User: The target is a probable molybdenum cofactor guanylyltransferase from bacteria.

Target sequence: MRGDSKNTDNSQTGLHEDIIGVILAGGKSTRYGRNKALEQIQGRPLIEHVIQVMSCLFKDIMLMTNTPDEYAYLGLPMVEDIIKGLGPIGGIYTALKVMDKEAGFFLACDMPCLSRDLIRYIVSIRDDFDVVVPRVGWKIEALHGIYGKRCIRPIERNIDKGIYQVIRVFQDVSVRYVEEEEIRKFDPDLRSFLNVNSPEELRRIQDLWQNSS

Starting minibinder: MKEKTLRILARIYRLIEDERDPEKKRQLVGAGYKYLRWVDRHVGVSPERVREARRELERLAAA

Structure prediction before any mutation:
């Protein structure tokens, strides 16, 4: 077992140093009616729950937002999109261009029930793939996974053509889909991909948290 | 935070310097100014360093 592929992983703290955690908070809260990333679950803003999970896994974390003043209190590096108005692909593109790591783990800011073990697993199986993302049935969770810098050129080509869906990049890069059976080993109820879309959904998720703790 | 902030700024400078497409260069310069404004307001870098960084962006934008 010469070059063990797993020995480049963690420092003495157990944090990944070769992958940066990237939180996507660039969207307007139009689906929710106000800034849902700052709505509270159990006394903490939603985005802070995501940050807490990231902090347990990644040495470096950055935030992609077009309203950095709202998030300044978090004390994270914050970058606005180079090209505005593109949806999530704009944040992914900008992070890949400006970050000092070859890959990032990207998370939407509206996922309150993330599994640290699932994220750790996704990192462990990356190998040299350009993208590692969960797939449940036919649904790809494009905002819960790894993107590497080799995605930059395919993203640029799609942007030049007016194509902004993230998954339209996948045909041009190497992708490792994390299948439902793999996911359920770490997240049997598939709670990782629940997101907040309304105040009613927030309350329902709070009920799940009470039953889980 | 100051060191990571300055590394991001330096990377933005290199992106601008290397960009040959005038439209993409203008987008990168705009991103640089927005990032520097955030740095000025929230990171606690000295006003002198902010002014120097702004002059560098102006120089890169003109090239």
């Amino acid at each position: 077992m010469r070059g063990d592929s797993k020995n480049t992983d963690n420092s003495q703290t157990g944090l990944h140093e070769d992958i940066i955690g990237v939180i996507l908070a660039g969207g307007k809260s139009t689906r929710y009616g106000r800034n849902k990333a700052l709505e509270q679950i159990q006394g903490r803003p939603l985005i802070e729950h995501v940050i807490q999970v990231m902090s347990c896994l990644f040495k470096d974390i950055m935030l992609m937002t077009n309203t950095p003043d709202e998030y300044a209190y978090l004390g994270l590096p914050m970058v606005e999109d180079i090209i505005k108005g593109l949806g999530p692909i704009g944040g992914i593109y900008t992070a890949l261009k400006v970050m000092d790591k070859e890959a990032g783990f990207f998370l939407a800011c509206d996922m309150p029930c993330l599994s640290r073990d699932l994220i750790r697993y996704i990192v462990s199986i990356r190998d040299d793939f350009d993208v590692v993302v969960p797939r449940v049935g036919w649904k790809i969770e494009a905002l819960h996974g790894i993107y590497g810098k080799r995605c930059i050129r395919p993203i640029e080509r799609n942007i030049d053509k007016g194509i902004y869906q993230v998954i339209r990049v996948f045909q041009d890069v190497s992708v490792r889909y994390v299948e439902e059976e793999e996911i359920r080993k770490f997240d049997p109820d598939l709670r990782s991909f629940l997101n907040v879309n309304s105040p009613e959904e927030l309350r329902r998720i709070q009920d799940l948290w009470q039953n889980s703790s | 935070m100051k060191e990571k902030t300055l590394r991001i700024l330096a990377r933005i400078y290199r992106l601008i310097e290397d960009e040959r497409d005038p439209e993409k260069k203008r987008q990168l310069v705009g991103a640089g100014y927005k990032y520097l404004r955030w740095v000025d307001r929230h990171v606690g870098v000295s006003p002198e360093r902010v002014r120097e960084a702004r002059r560098e962006l102006e120089r890169l934008a003109a090239a």

Reply: All interfaces here are modelled and all effects on binding are computed from them, not measured.

User: What happens with K4G and R37Y? Binder Lys4 forms a salt bridge with target Asp60 and rests against Pro77, while binder Arg37 has no consistent contact.

Reply: The variant is a poorer predicted binder, so the start remains the working design. Neither new residue engages the target. Binder Arg7 takes over the bridge to Asp60, but other contacts go, including the bridge from binder Arg41 to target Asp69. Losing the lysine is a plausible cause, though the two mutations are not separated.

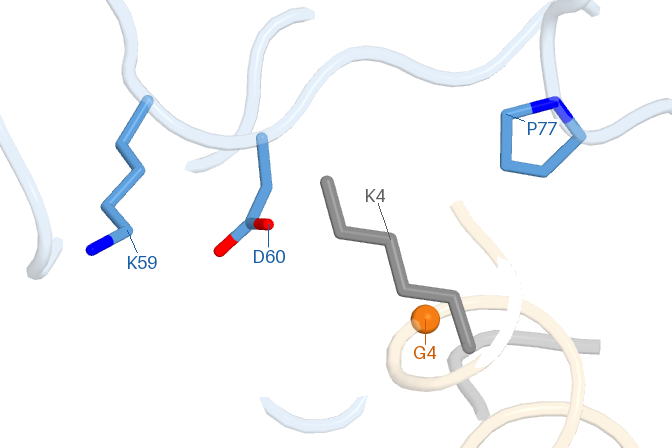
K4G, with the old side chain in gray, the new residue in orange and target Lys59, Asp60 and Pro77 in blue. Each close-up shows one of several predicted models, with close polar atoms joined by dashes; the text goes by what most predictions agree on, which may be fewer bonds.

User: Binder Leu15, in helix 1, lies against target Lys97. What does L15Q do?

Reply: It is predicted to bind far worse and is dropped. No reliable complex emerges, so there are no new contacts to read. Leucine may cover the nonpolar stem of Lys97 better than a polar amide can.

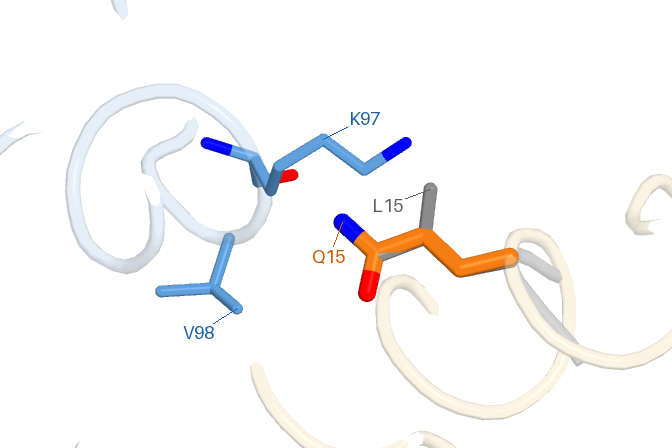
L15Q laid onto the working design's pose, beside target Lys97 and Val98.

User: And L28M? Binder Leu28, in helix 2, touches target Ile82.

Reply: This variant underperforms badly in silico and is set aside. Its placement on the target is uncertain. Methionine is also hydrophobic, so leucine's branched, less flexible shape may be what matters beside Ile82.

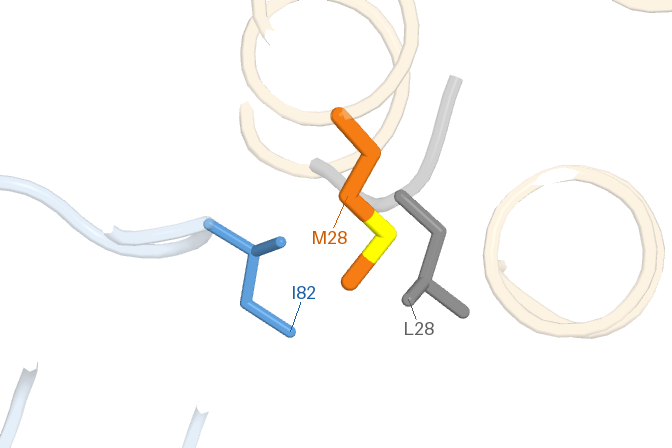
L28M next to target Ile82.

User: What about I8L with A62R? Binder Ile8 sits against target Val79 and Val98, and binder Ala62, in helix 3, has no regular target partner.

Reply: The pair makes a much poorer predicted binder, and the working design stands. The binding geometry is unresolved. Leucine might fit the two valines less well than isoleucine, but an effect of Arg62 cannot be excluded.

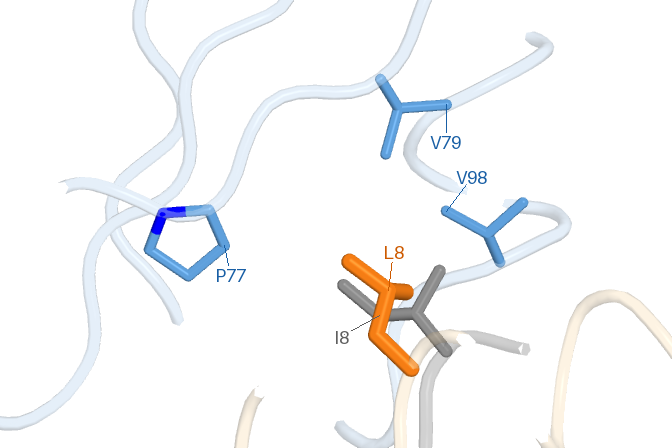
I8L among target Pro77, Val79 and Val98.

User: Suppose L15Q comes with W38L. Binder Leu15 touches target Lys97, and binder Trp38 covers target Pro68, Pro77 and Met78.

Reply: The variant is predicted to bind far worse, with no dependable pose, and is not kept. L15Q alone already does that much damage, so this says little about position 38.

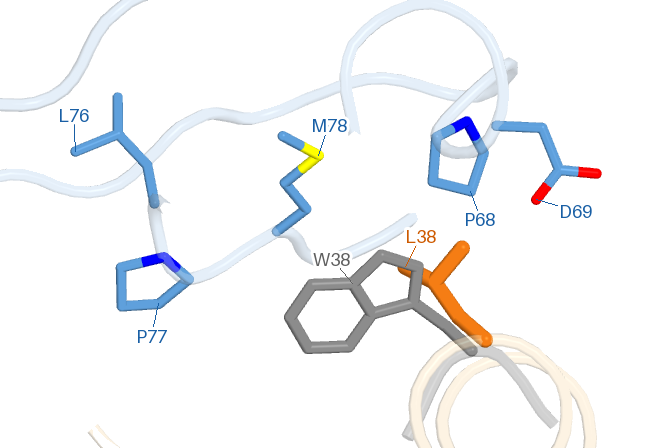
W38L laid onto the working design's pose, with target Pro68, Asp69, Leu76, Pro77 and Met78.

User: Binder Lys34, in helix 2, lies against target Glu80 and the like-charged Lys84. How does K34R fare?

Reply: It is a far better predicted binder and becomes the working design. Arg34 keeps both contacts, adds a salt bridge with Glu80, and hydrogen-bonds to the backbone of target Asp81 and Ile82. The charge is unchanged and Lys84 is still close, so the gain probably comes from the broad guanidinium group, which can reach several acceptors on this loop at once.

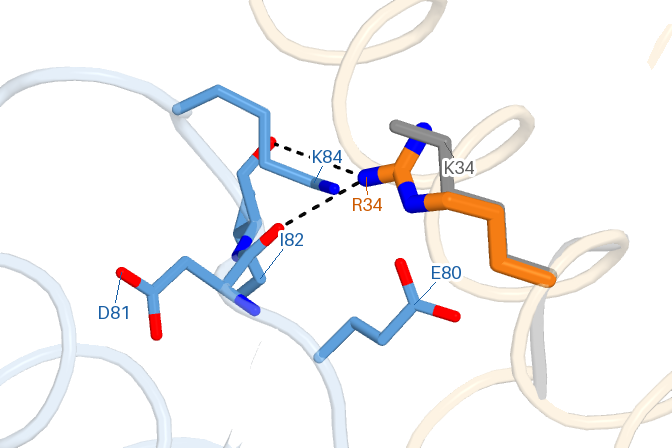
K34R with target Glu80, Asp81, Ile82 and Lys84.

User: What does A31G do? Binder Ala31, a helical turn from Arg34, touches target Ile82.

Reply: It underperforms the working design in silico, so alanine stays. Gly31 makes no lasting target contact. Removing the methyl group likely costs hydrophobic packing, and glycine may also loosen the helix.

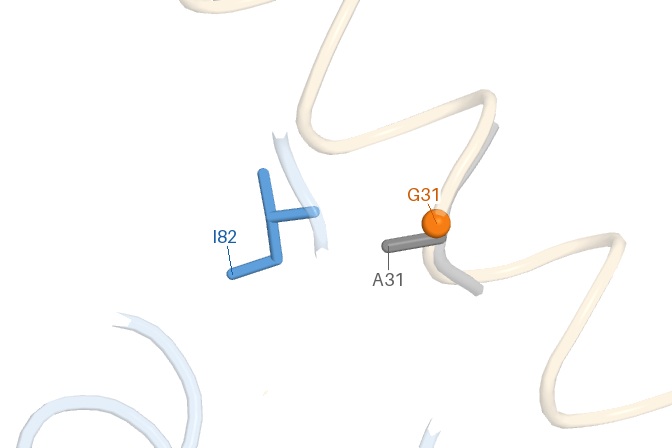
A31G beside target Ile82.

User: How about L15W with L28S? These binder leucines contact target Lys97 and Ile82, respectively.

Reply: The variant is predicted to bind much worse and is discarded. Trp15 spreads across target Ile82, Tyr93, Thr94, Lys97 and Val98, but Ser28 only grazes Ile82. Binder Arg34 also loses its hydrogen bond to the Ile82 backbone, and binder Gln27 leaves target Ile83. A looser hold on that loop may outweigh the tryptophan's added contacts, though either mutation could be responsible.

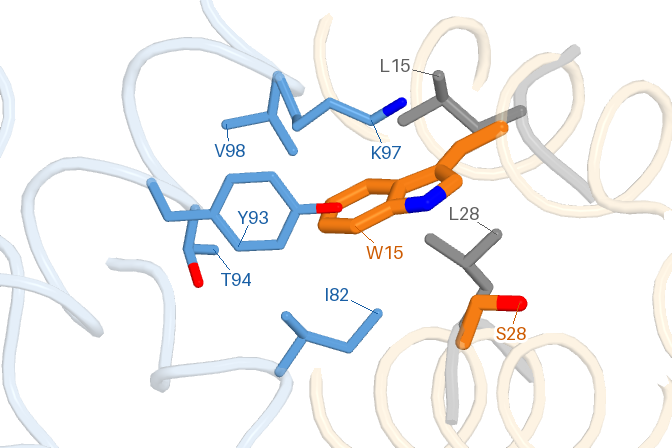
L15W and L28S with target Ile82, Tyr93, Thr94, Lys97 and Val98.

User: And L15E, which puts an acid where binder Leu15 meets target Lys97?

Reply: It is a poorer predicted binder, so leucine is retained. Glu15 still lies along Lys97 and forms a salt bridge with it, while binder Glu19 ends up near the like-charged target Glu156. The bridge may only partly repay the loss of leucine's nonpolar surface.

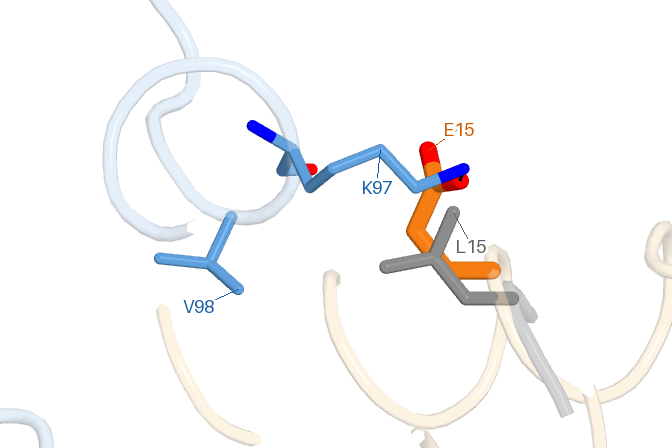
L15E beside target Lys97 and Val98.

User: What happens with A31F and A53L? Binder Ala31 touches only target Ile82, and binder Ala53, in helix 3, has no stable target contact.

Reply: This variant outperforms the working design in silico, and both mutations are carried forward alongside Arg34. Phe31 reaches target Val79, Asp81, Ile82, Thr94 and Val98, and binder Gln27 gains contact with Ile82. Leu53 stays out of the interface. The ring probably fills a largely hydrophobic hollow between the target's loop and helix, although a contribution from Leu53 remains possible.

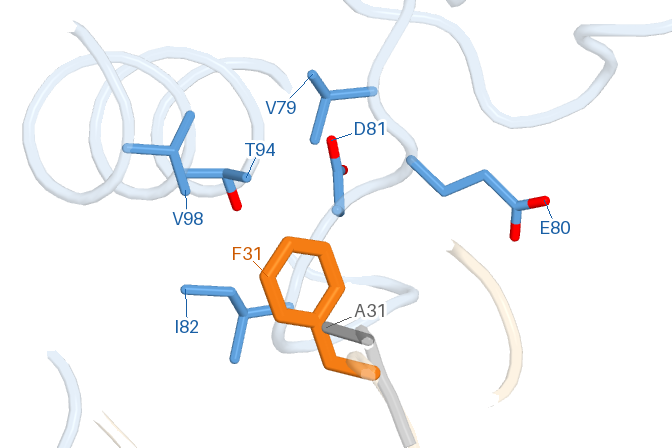
A31F with target Val79, Glu80, Asp81, Ile82, Thr94 and Val98.

User: Binder Arg34 bonds to target Glu80 and the backbone of Asp81 and Ile82. What does R34Y do?

Reply: It is predicted to bind far worse, and arginine stays. Tyr34 touches Glu80 and hydrogen-bonds to it, but the salt bridge and backbone bonds vanish. Binder Phe31 also loses target Thr94 and Val98. A single neutral hydroxyl apparently cannot replace arginine's network, which may also help seat the neighboring ring.

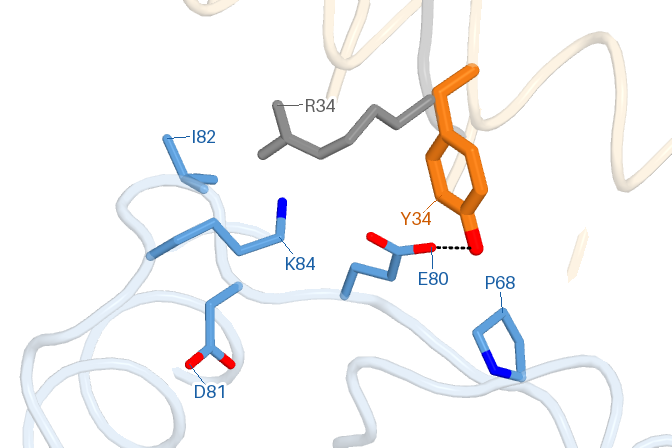
R34Y with target Pro68, Glu80, Asp81, Ile82 and Lys84.

User: What about Q27V with H42Y? Binder Gln27 rests on target Ile82 and Ile83, while binder His42 hydrogen-bonds to target Asp69 and touches Ala72.

Reply: Predicted binding is about the same, so the working design is unchanged. Val27 only brushes the isoleucines, while Tyr42 keeps the hydrogen bond and lies against both Asp69 and Ala72. Both positions may be tolerant, or a loss at one may cancel a gain at the other.

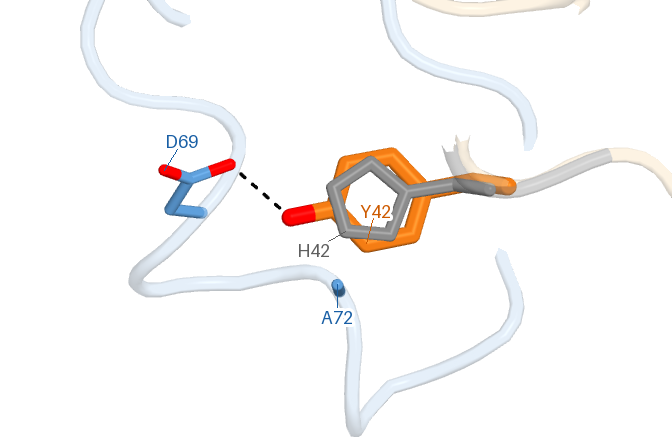
H42Y beside target Asp69 and Ala72.

User: And W38S with H42N? Binder Trp38 now covers target Pro68, Ala72 and Met78, and binder His42 contacts target Asp69 and Ala72.

Reply: The variant is a better predicted binder, and both mutations join the working design. Ser38 touches only Pro68, while Asn42 keeps the hydrogen bond to Asp69 and meets both Ala72 and Met78. Smaller side chains may let this end of helix 2 settle more comfortably, but the contacts do not clearly explain the gain, and neither mutation can be credited alone.

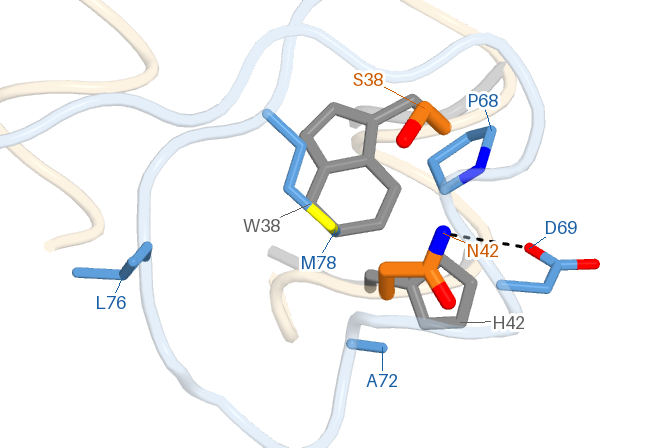
W38S and H42N with target Pro68, Asp69, Ala72, Leu76 and Met78.

User: Binder Phe31 spans target Val79, Asp81, Ile82, Thr94 and Val98. How does F31V fare?

Reply: It underperforms by a wide margin in silico, so phenylalanine is kept. Val31 reaches only Ile82, and the contacts of helix 1 shift, with binder Ile8 trading target Val79 for Pro77. Valine is probably too short to fill the hollow, and it is less suited to a helix. This single mutation supports the importance of the ring itself.

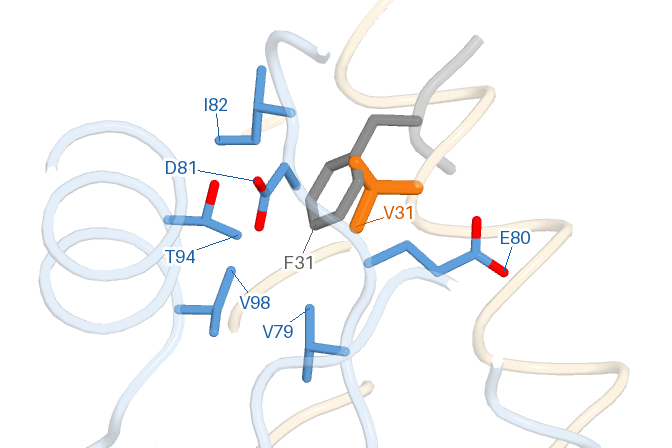
F31V with target Val79, Glu80, Asp81, Ile82, Thr94 and Val98.

User: What do R11Q and L15D do? Binder Arg11 hydrogen-bonds to the backbone of target Lys97, touches Val98 and sits near the like-charged Lys149. Binder Leu15 leans on Lys97.

Reply: Together they give a much poorer predicted binder, and neither is adopted. The model finds no convincing arrangement of the complex. Any relief of repulsion from Lys149 seems to be outweighed, perhaps because the short, charged aspartate replaces leucine poorly or because arginine's backbone bond is missed.

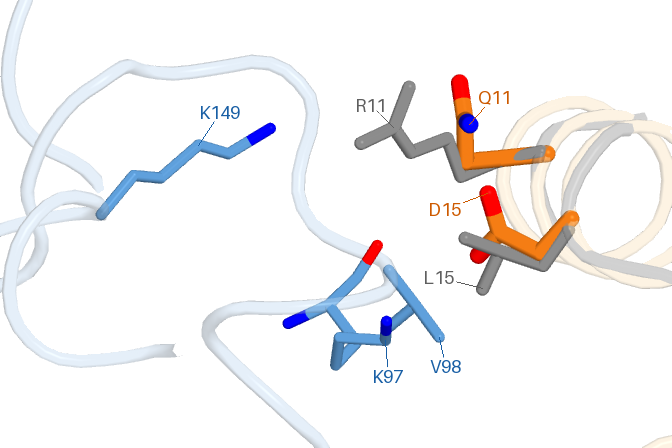
R11Q and L15D laid onto the working design's pose, with target Lys97, Val98 and Lys149.

User: How about K4R with R34L? Binder Lys4 now touches only target Pro77, and binder Arg34 holds target Glu80 and the adjoining backbone.

Reply: The variant is predicted to bind far worse and is rejected. Arg4 keeps Pro77 and forms salt bridges with target Asp60 and Asp100, but Leu34 merely rests against Glu80. As with R34Y, losing the arginine's bonds to the loop is the likely cause, and the effect of K4R alone is unknown.

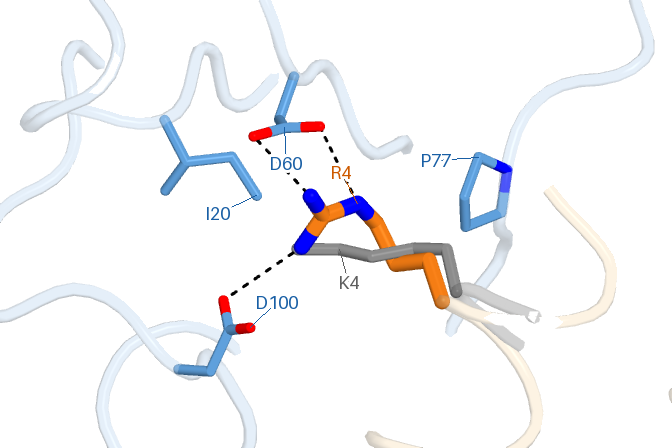
K4R with target Ile20, Asp60, Pro77 and Asp100.

User: And K24R with Y35M? Binder Lys24 forms a salt bridge with target Asp160, and binder Tyr35 lies on target Val79.

Reply: The variant performs about equally in silico, so the working design stands. Arg24 bridges to target Glu156 as well as Asp160, and Met35 keeps the Val79 contact. The extra salt bridge may add little because water competes for charges at the edge of an interface.

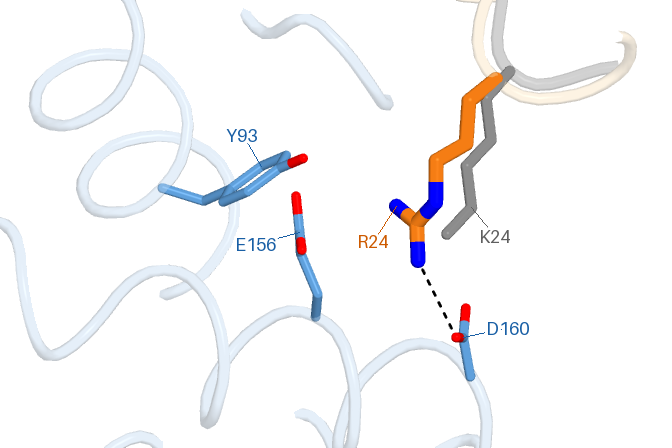
K24R with target Tyr93, Glu156 and Asp160.

User: Which design comes out best overall?

Reply: The one carrying A31F, K34R, W38S, H42N and A53L. It is predicted to bind far better than the start, and its interface is modelled with confidence.

Its sequence: MKEKTLRILARIYRLIEDERDPEKKRQLVGFGYRYLRSVDRNVGVSPERVRELRRELERLAAA

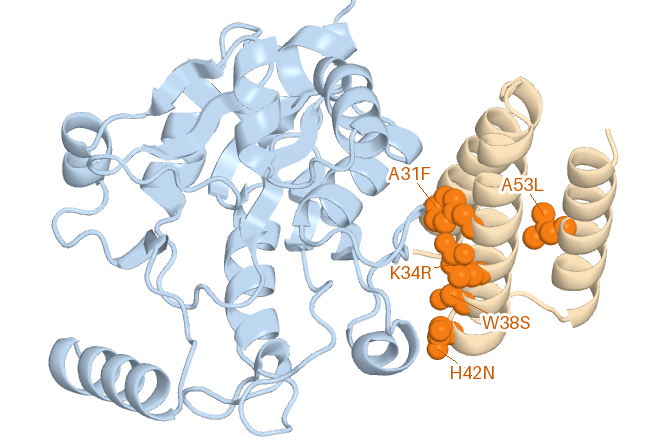
The whole final complex, with the target in pale blue, the binder in pale orange and the side chains that differ from the start as orange spheres.

User: What does this target want from a binder?

Reply: The predictions favor a firm hold by helix 2 on the target loop from Val79 to Lys84. That means arginine at binder position 34, bonding to target Glu80 and the loop backbone, and phenylalanine at position 31, reaching from target Val79 and Ile82 to Thr94 and Val98. Around them, the predictions favor keeping the binder's hydrophobic Leu15 and Leu28, and probably Ile8 and Arg11, which change only in paired mutations.

Near target Pro68 and Asp69, the small polar binder pair Ser38 and Asn42 is preferred to tryptophan and histidine. Binder positions 24, 27 and 35 appear more tolerant.

The changes to avoid are small residues at binder position 31, tyrosine or leucine at 34, polar or acidic residues at 15, and even a mild swap to methionine at 28. Added salt bridges or wider contact elsewhere do not rescue predicted binding when these central interactions are lost.